User: The target is an HNH endonuclease signature motif containing protein from Escherichia coli, possibly just one domain of it: MLTQEELKRVLRYNHETGIFIWIKSVAKRIAVGDVAGNLDPAGYIRIRYKGCLYRAHTLAWLYHYGEFPCMDVDHIDCNKTNNPIANLRLATKHENAT
The starting binder is a nanobody: QVQLVESGGGLVQAGGSLRLSCAASERTSSIFTMGWFRQAPGKEREFVAAILWNIGKTDYADSVKGRFTISRDNNKNTISLQMNSLKPEDTAVYYCAAADRSSLDRSEEFFDHWGQGTQVTVSS

Co-folded model of the target and the binder:
Amino acid sequence: MLTQEELKRVLRYNHETGIFIWIKSVAKRIAVGDVAGNLDPAGYIRIRYKGCLYRAHTLAWLYHYGEFPCMDVDHIDCNKTNNPIANLRLATKHENAT
Amino acid sequence: QVQLVESGGGLVQAGGSLRLSCAASERTSSIFTMGWFRQAPGKEREFVAAILWNIGKTDYADSVKGRFTISRDNNKNTISLQMNSLKPEDTAVYYCAAADRSSLDRSEEFFDHWGQGTQVTVSS
């Protein structure tokens, strides 16, 4: 299971831009400083690490708060690729107003 | 190697619009950057806009924010620059540029491939 500690050893997250940058060369074609991720068919950004695909907004939550989100993460501006932590909120349809 | 071909330049009245296109002969990977620079007579070439292909993030020089929009065509190795509300100060040769890596680096040295340029002239 990926931890915040391990995540911070391989990626740097900029909370203002929402962008992850590789800080460790985890594969032949990855250089330190490269922007991590690719758009998936649903319009989210995915980051591959050790054979697993993670949504970038989920990793932003882990990076900032220290644990994976316990419910859906919503994009406040409805832009699926805009992942600054300030644009992310835990929500269910019943509890979104709080 | 990679060839970049710009099109869409021309003469337009102030306040008008133009759409530039840049086609790449090939794409070496999904991890790269494409963008636009411009050079007015007697001035240094300056950054205009870029798109990080892998995540779709755009970056704009302050002088063009809100007026210019960079976009990509996923089915083609093509980017476009929609230029609205054009000003005489936008008059320049516009160059398409590409890098084989993905970064928010705006420097000319970051970009590995350059087009020949297309003239945009905005009359007052």
């Amino acid at each position: 299971m990926l931890t915040q500690e391990e995540l911070k050893r391989v990626l740097r997250y900029n909370h203002e831009t929402g962008i992850f940058i590789w800080i460790k060369s985890v594969a032949k074609r990855i250089a330190v400083g490269d922007v991590a991720g690719n758009l998936d068919p649903a319009g989210y950004i995915r980051i591959r690490y050790k054979g697993c695909l993670y949504r970038a907004h989920t990793l932003a939550w882990l990076y900032h708060y220290g644990e994976f989100p316990c419910m859906d993460v919503d994009h406040i501006d409805c832009n699926k690729t805009n992942n600054p932590i300030a644009n992310l909120r835990l929500a269910t349809k019943h509890e979104n107003a709080t | 190697q990679v060839q970049l071909v710009e099109s869409g330049g021309g003469l337009v009245q102030a306040g008008g619009s133009l759409r530039l296109s840049c086609a790449a002969s090939e794409r070496t990977s999904s991890i790269f950057t494409m963008g636009w620079f411009r050079q007015a007579p007697g001035k240094e070439r300056e950054f205009v806009a870029a798109i990080l292909w892998n995540i779709g993030k755009t970056d704009y020089a302050d002088s063009v924010k809100g007026r210019f929009t960079i976009s990509r065509d996923n089915n083609k190795n093509t980017i476009s620059l929609q230029m609205n509300s054009l000003k005489p100060e936008d008059t320049a040769v516009y160059y398409c540029a590409a890098a084989d890596r993905s970064s928010l680096d705006r420097s000319e040295e970051f970009f590995d491939h350059w087009g020949q340029g297309t003239q945009v002239t905005v009359s007052s």
Where do they meet?

Model: The site is a stretch of target loop around V32 to G37, with neighbouring strand residues such as I19 and L39. The nanobody reaches it mainly through CDR2 and CDR3. Numbering runs sequentially along each chain, with no antibody scheme. All structures and effects of sequence changes here are inferred by computation, not measured.

User: Is the nanobody mutant S30T+K57Y likely to gain or lose affinity?

Model: It is predicted to gain, and becomes the running best. In CDR1, S30 only grazes target N38, whereas T30 hydrogen-bonds to it. In CDR2, K57 rests on target I19, while Y57 covers both T17 and I19. An aromatic ring plausibly suits that surface better than a flexible, charged chain, though this pair cannot apportion the credit.

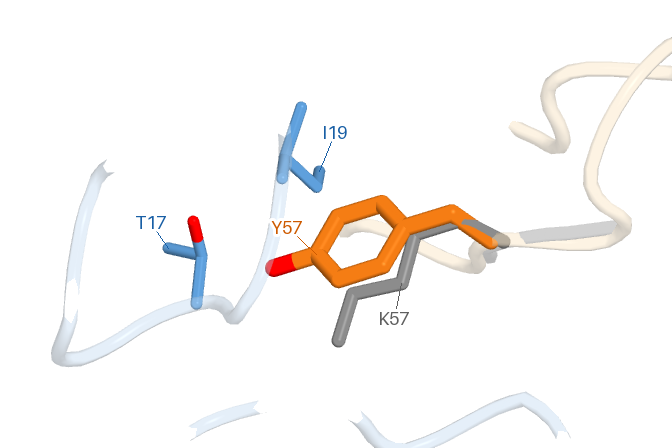
K57Y beside target T17 and I19, with the old side chain gray, the new one orange and target residues blue. Only one of the repeated predictions is pictured each time, with dashes for its possible hydrogen bonds; the discussion ignores those that don't recur across predictions.

User: Is T30S+L104D expected to bind less well than the running best?

Model: Yes, less well. S30 keeps the hydrogen bond to target N38. In CDR3, L104 brushes target I19 and V35, and D104 brushes I21 and V35. A carboxylate among nonpolar side chains may be costly, but neither replacement is isolated.

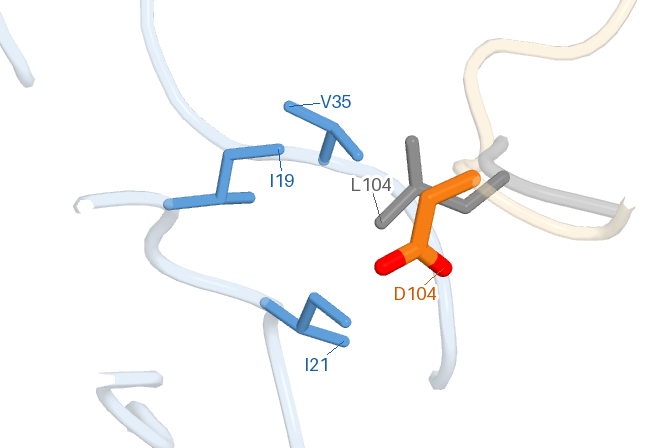
L104D with target I19, I21 and V35.

User: Does S102R+L104P improve predicted affinity?

Model: No, it drops. R102 keeps this CDR3 position's backbone hydrogen bond with target V35 and adds a salt bridge to D34, while P104 settles against target I21 and V35. However, binder R101 loses its own bridge to D34, and binder T30 its bond to N38. The new arginine may simply displace an existing partner.

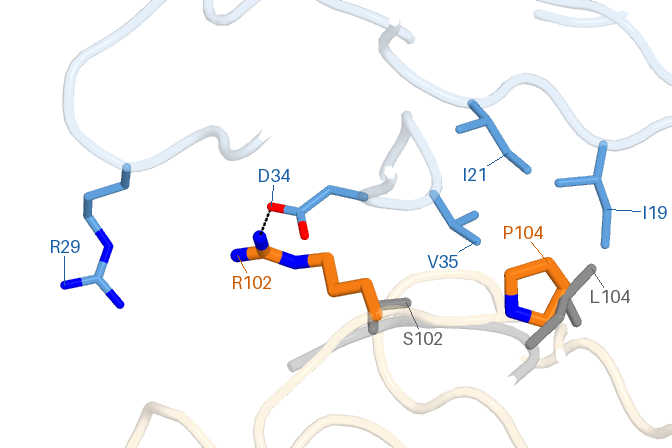
S102R+L104P with target I19, I21, R29, D34 and V35.

User: Which way is L52I likely to move affinity?

Model: Down, by prediction. Both side chains lie against target V35. Binder S102 gains a hydrogen bond to the V35 backbone, but binder N54 loses one, and T30 lets go of target N38. Branching nearer the main chain may nudge CDR2 out of position.

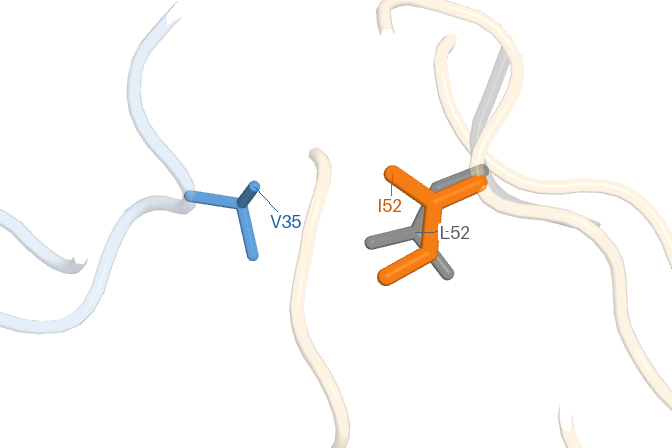
L52I beside target V35.

User: Is R101W+S103W predicted to bind more weakly than the running best?

Model: Yes, far more weakly, and no reliable pose emerges. In the running best, R101 forms a salt bridge with target D34, and S103 skims target G33 and V35. Losing the charge and adding bulk could both hurt, but the tryptophans' contacts cannot be read.

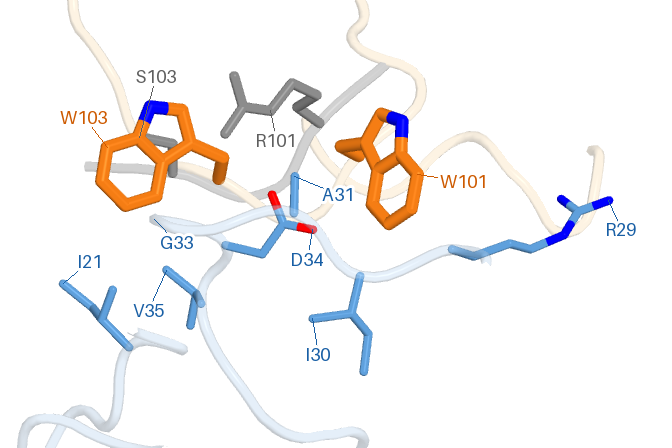
R101W+S103W near target R29, G33, D34 and V35.

User: Is affinity expected to improve with N54S+L104G?

Model: No, predicted affinity falls sharply, leaving the binding mode uncertain. N54 normally hydrogen-bonds to the backbone of target V35 and G37, while its own backbone pairs with L39. Serine is probably too short to span the same groups. Glycine also removes L104's light contacts, so the blame may be shared.

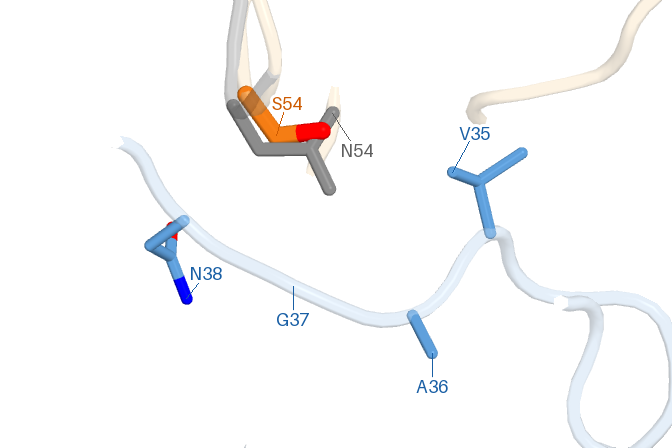
N54S with target V35, A36, G37 and N38.

User: Should I expect a gain or a loss from I55A+L104I?

Model: A large predicted loss, with no trustworthy placement of the binder. I55 ordinarily nestles against target V35, G37 and I45, and alanine would leave much of that patch uncovered. That seems a likelier cause than reshaping the lightly engaged L104, though both change together.

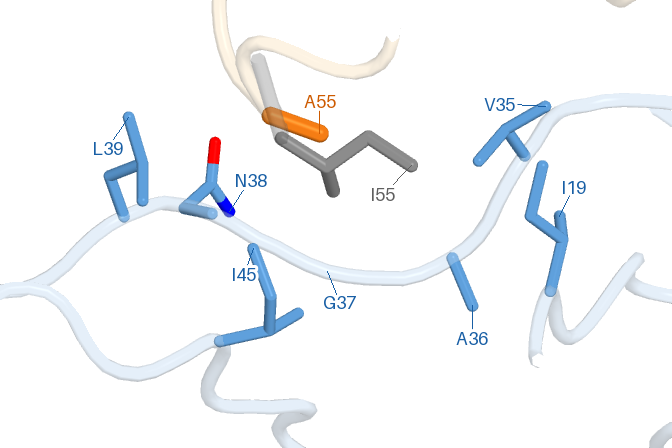
I55A with target I19, V35, G37 and I45.

User: Does L52F bind less well than the running best in the predictions?

Model: Yes, less well. F52 sits on target V35 as leucine does, and binder L104 now presses on target I21 and V35, while T30 loses its bond to N38. These contacts do not clearly explain the drop. With isoleucine also faring worse, shape seems to matter here as well as hydrophobicity.

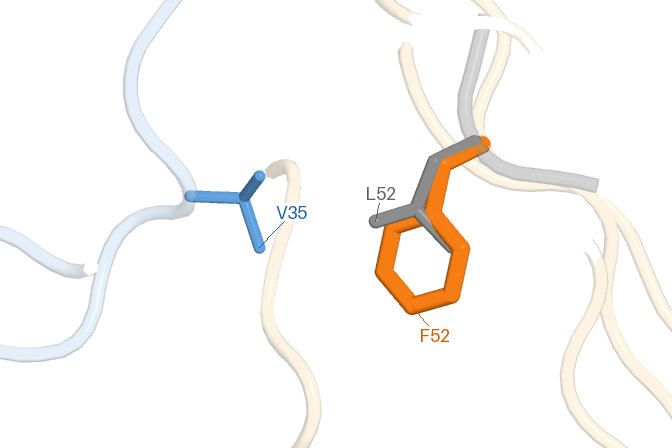
L52F beside target V35.

User: Would L52S+N54S raise the computed affinity?

Model: No, it falls steeply. S52 has no lasting contact in place of leucine's with target V35. S54 retains the backbone pairing with target L39, but loses asparagine's bonds to V35 and G37. Binder L104 leans onto V35, and T30 releases target N38. Shortening both side chains appears to undo much of CDR2's grip.

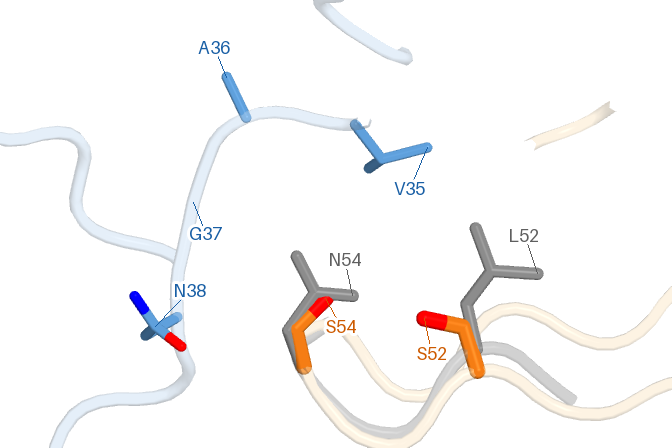
L52S+N54S with target V35, A36, G37 and N38.

User: Is N54M+I55Y likely to gain or lose affinity?

Model: Likely to lose. M54 lies against target N38 and L39 without any of asparagine's hydrogen bonds. Y55 trades contact with target G37 for I19, keeps V35 and I45, and hydrogen-bonds to A36 and T81. Binder T30's bond to N38 also goes. The new contacts apparently fail to replace the N54 network.

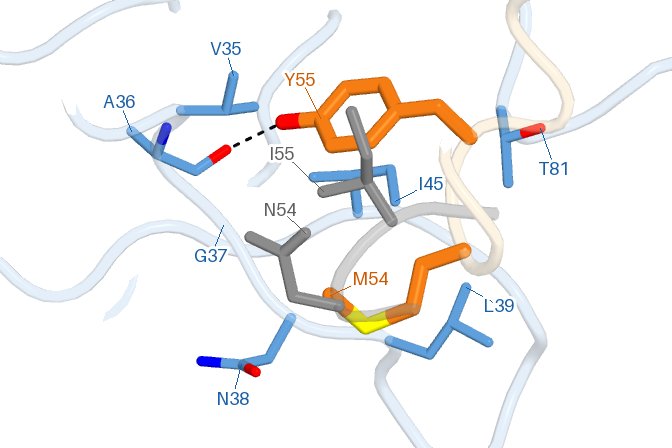
N54M+I55Y with target V35, G37, N38, L39, I45 and T81.

User: Is I55N modelled as a weaker binder than the running best?

Model: Yes, weaker. N55 hydrogen-bonds to the backbone of target G37, but gives up isoleucine's packing on V35, G37 and I45. Binder Y57 moves onto V35 and I45, and L104 onto V35, while N54 and T30 lose bonds to target V35 and N38, respectively. This single replacement suggests that the patch prefers a nonpolar side chain.

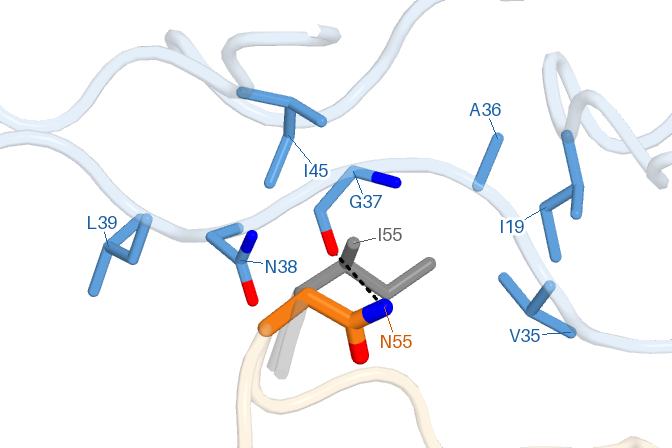
I55N with target I19, V35, G37 and I45.

User: Does R101M improve predicted affinity?

Model: No, it drops greatly, and the complex has no dependable pose. Methionine is long and flexible like arginine, but cannot form its salt bridge with target D34. Since nothing else changes, this points to R101's charged tip as an anchor.

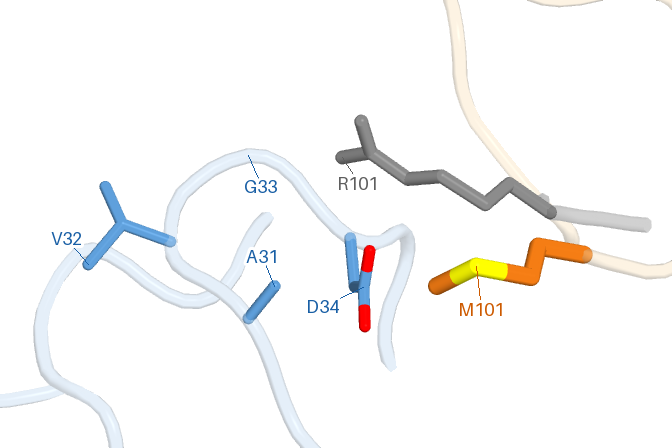
R101M with target A31, V32, G33 and D34.

User: What is the likely effect of S102N+S103L on affinity?

Model: A large predicted loss, again without a credible pose. S102 normally pairs backbone to backbone with target V35, and S103 lightly touches target G33 and V35. Asparagine could in principle keep that pairing, so the cause is unclear. Crowding or a changed CDR3 shape is possible.

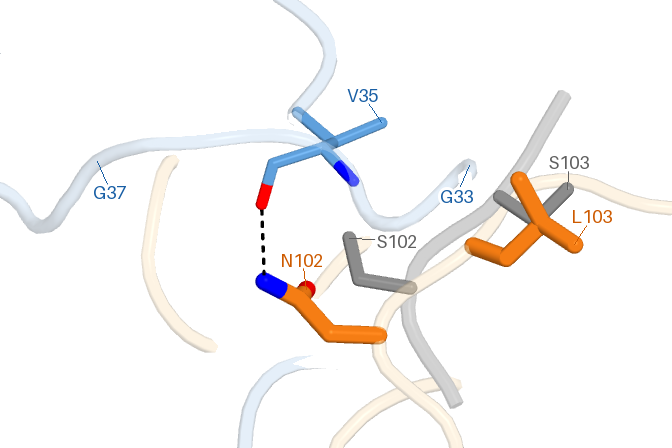
S102N+S103L with target G33, V35 and G37.

User: Is S103R expected to bind less well than the running best?

Model: No, it is predicted to bind better, and is carried forward. Where serine barely reaches the target, R103 lies across G33, hydrogen-bonds to the V32 backbone and forms a salt bridge with D34. Binder R101 keeps its own bridge, so the two arginines appear to share this acid. The gain comes despite binder T30 losing its bond to target N38, which suggests that bond is dispensable.

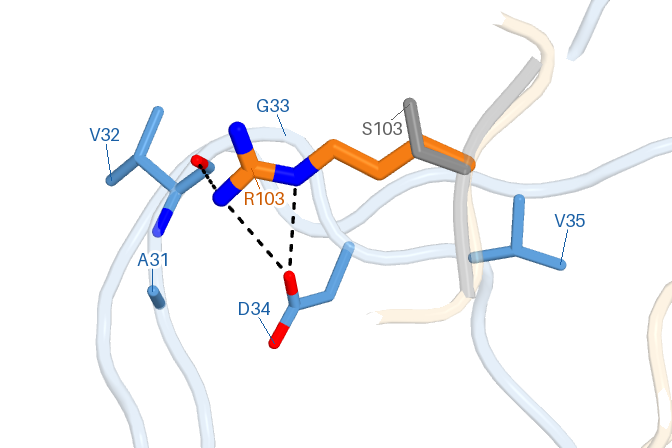
S103R with target A31, V32, G33, D34 and V35.

User: Does Y57W+R101H bring a predicted improvement?

Model: No, a decline. W57 covers target T17 and I19, as tyrosine does. R101, which now bonds to the target R29 backbone as well as bridging to D34, gives way to a histidine with only a hydrogen bond to D34. The shorter, mostly neutral side chain is the likelier culprit, though tryptophan is not tried alone.

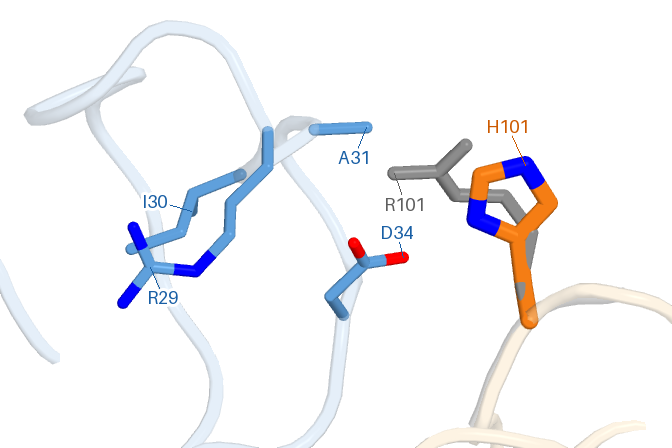
R101H with target R29, I30, A31 and D34.

User: Is L52I+R103T likely to gain or lose affinity?

Model: It is predicted to lose heavily. T103 just grazes target V35, giving up arginine's contacts with V32, G33 and D34. I52 stays on V35, but binder N54 again loses its bond there. L52I alone is unfavourable in the earlier background, so both replacements probably contribute.

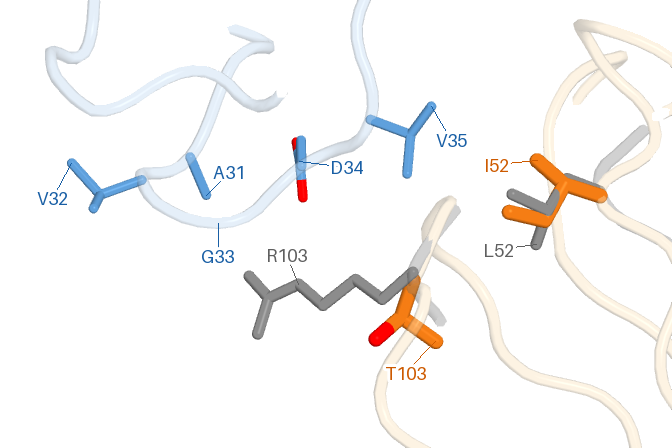
L52I+R103T with target A31, V32, G33, D34 and V35.

User: Is Y57K predicted to bind less well than the running best?

Model: Yes, much less well. Restoring lysine keeps contact with target I19 but loses T17. This isolates position 57, and suggests that tyrosine's broader coverage supplies much of the gain from S30T+K57Y.

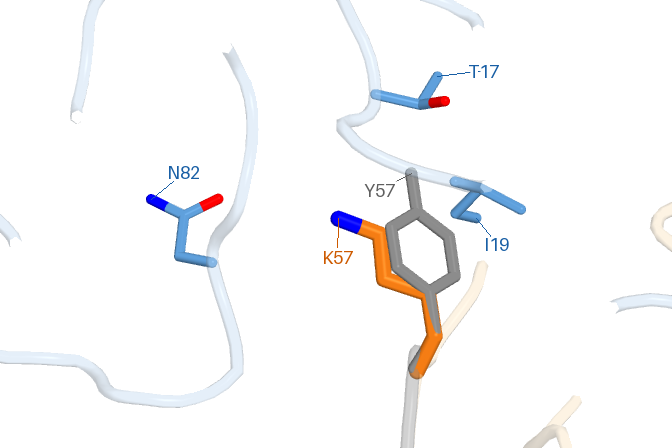
Y57K with target T17, I19 and N82.

User: Is W53L+G56N expected to improve affinity?

Model: Yes, predicted affinity improves, and this mutant becomes the running best. Neither W53 nor L53 holds a stable contact with the target. G56 only brushes target L39, whereas N56 rests against it. That added packing may help, but so might the smaller side chain at 53, by altering CDR2's shape. Their effects cannot be separated.

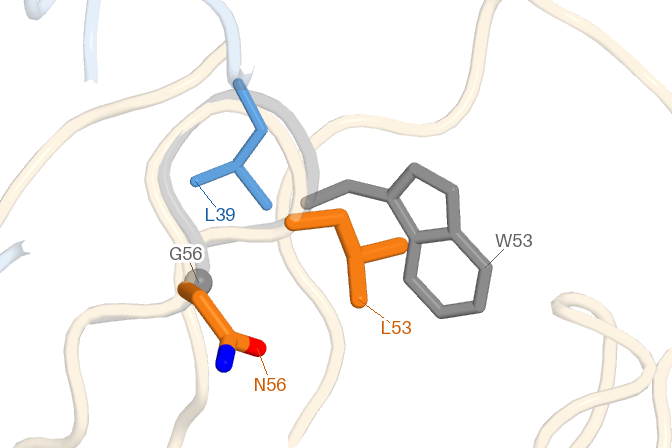
W53L+G56N near target L39.

User: Which design is best overall?

Model: The one carrying S30T+W53L+G56N+K57Y+S103R. It is predicted to bind far better than the start, with a confidently modelled interface, although real binding is unknown. Its sequence is: QVQLVESGGGLVQAGGSLRLSCAASERTSTIFTMGWFRQAPGKEREFVAAILLNINYTDYADSVKGRFTISRDNNKNTISLQMNSLKPEDTAVYYCAAADRSRLDRSEEFFDHWGQGTQVTVSS

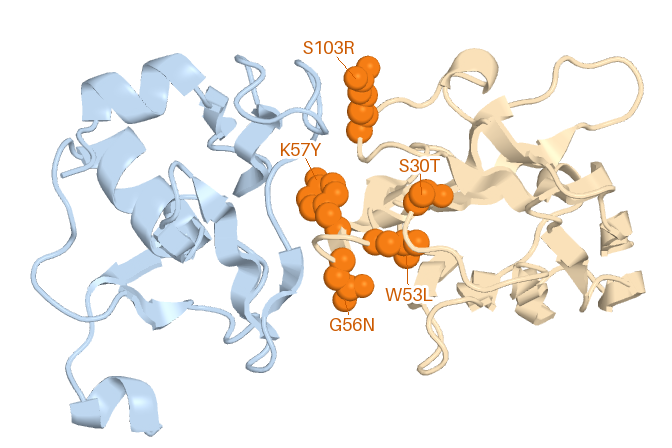
The whole final complex, with the target pale blue, the binder pale orange and side chains that differ from the start as orange spheres.

User: What does this target want from a binder?

Model: The predictions favour a CDR2 that combines nonpolar packing with backbone recognition. They prefer leucine at binder position 52 against target V35, isoleucine at 55 on I19, V35, G37 and I45, and tyrosine at 57 across T17 and I19. Asparagine at 54 bonds to the target backbone at V35, G37 and L39, though its replacements are only tried in pairs. L53 and N56 are supported as a pair, with N56 against target L39.

In CDR3, they favour arginines at both 101 and 103 around target D34. Serine at 102 pairs with the target V35 backbone, and leucine at 104 rests on I19. Both are worth keeping, though neither is varied alone.

The predictions argue against removing either arginine, isoleucine or phenylalanine at 52, a small or polar side chain at 55, lysine at 57, and adding contacts at the expense of N54's hydrogen bonds or R101's salt bridge.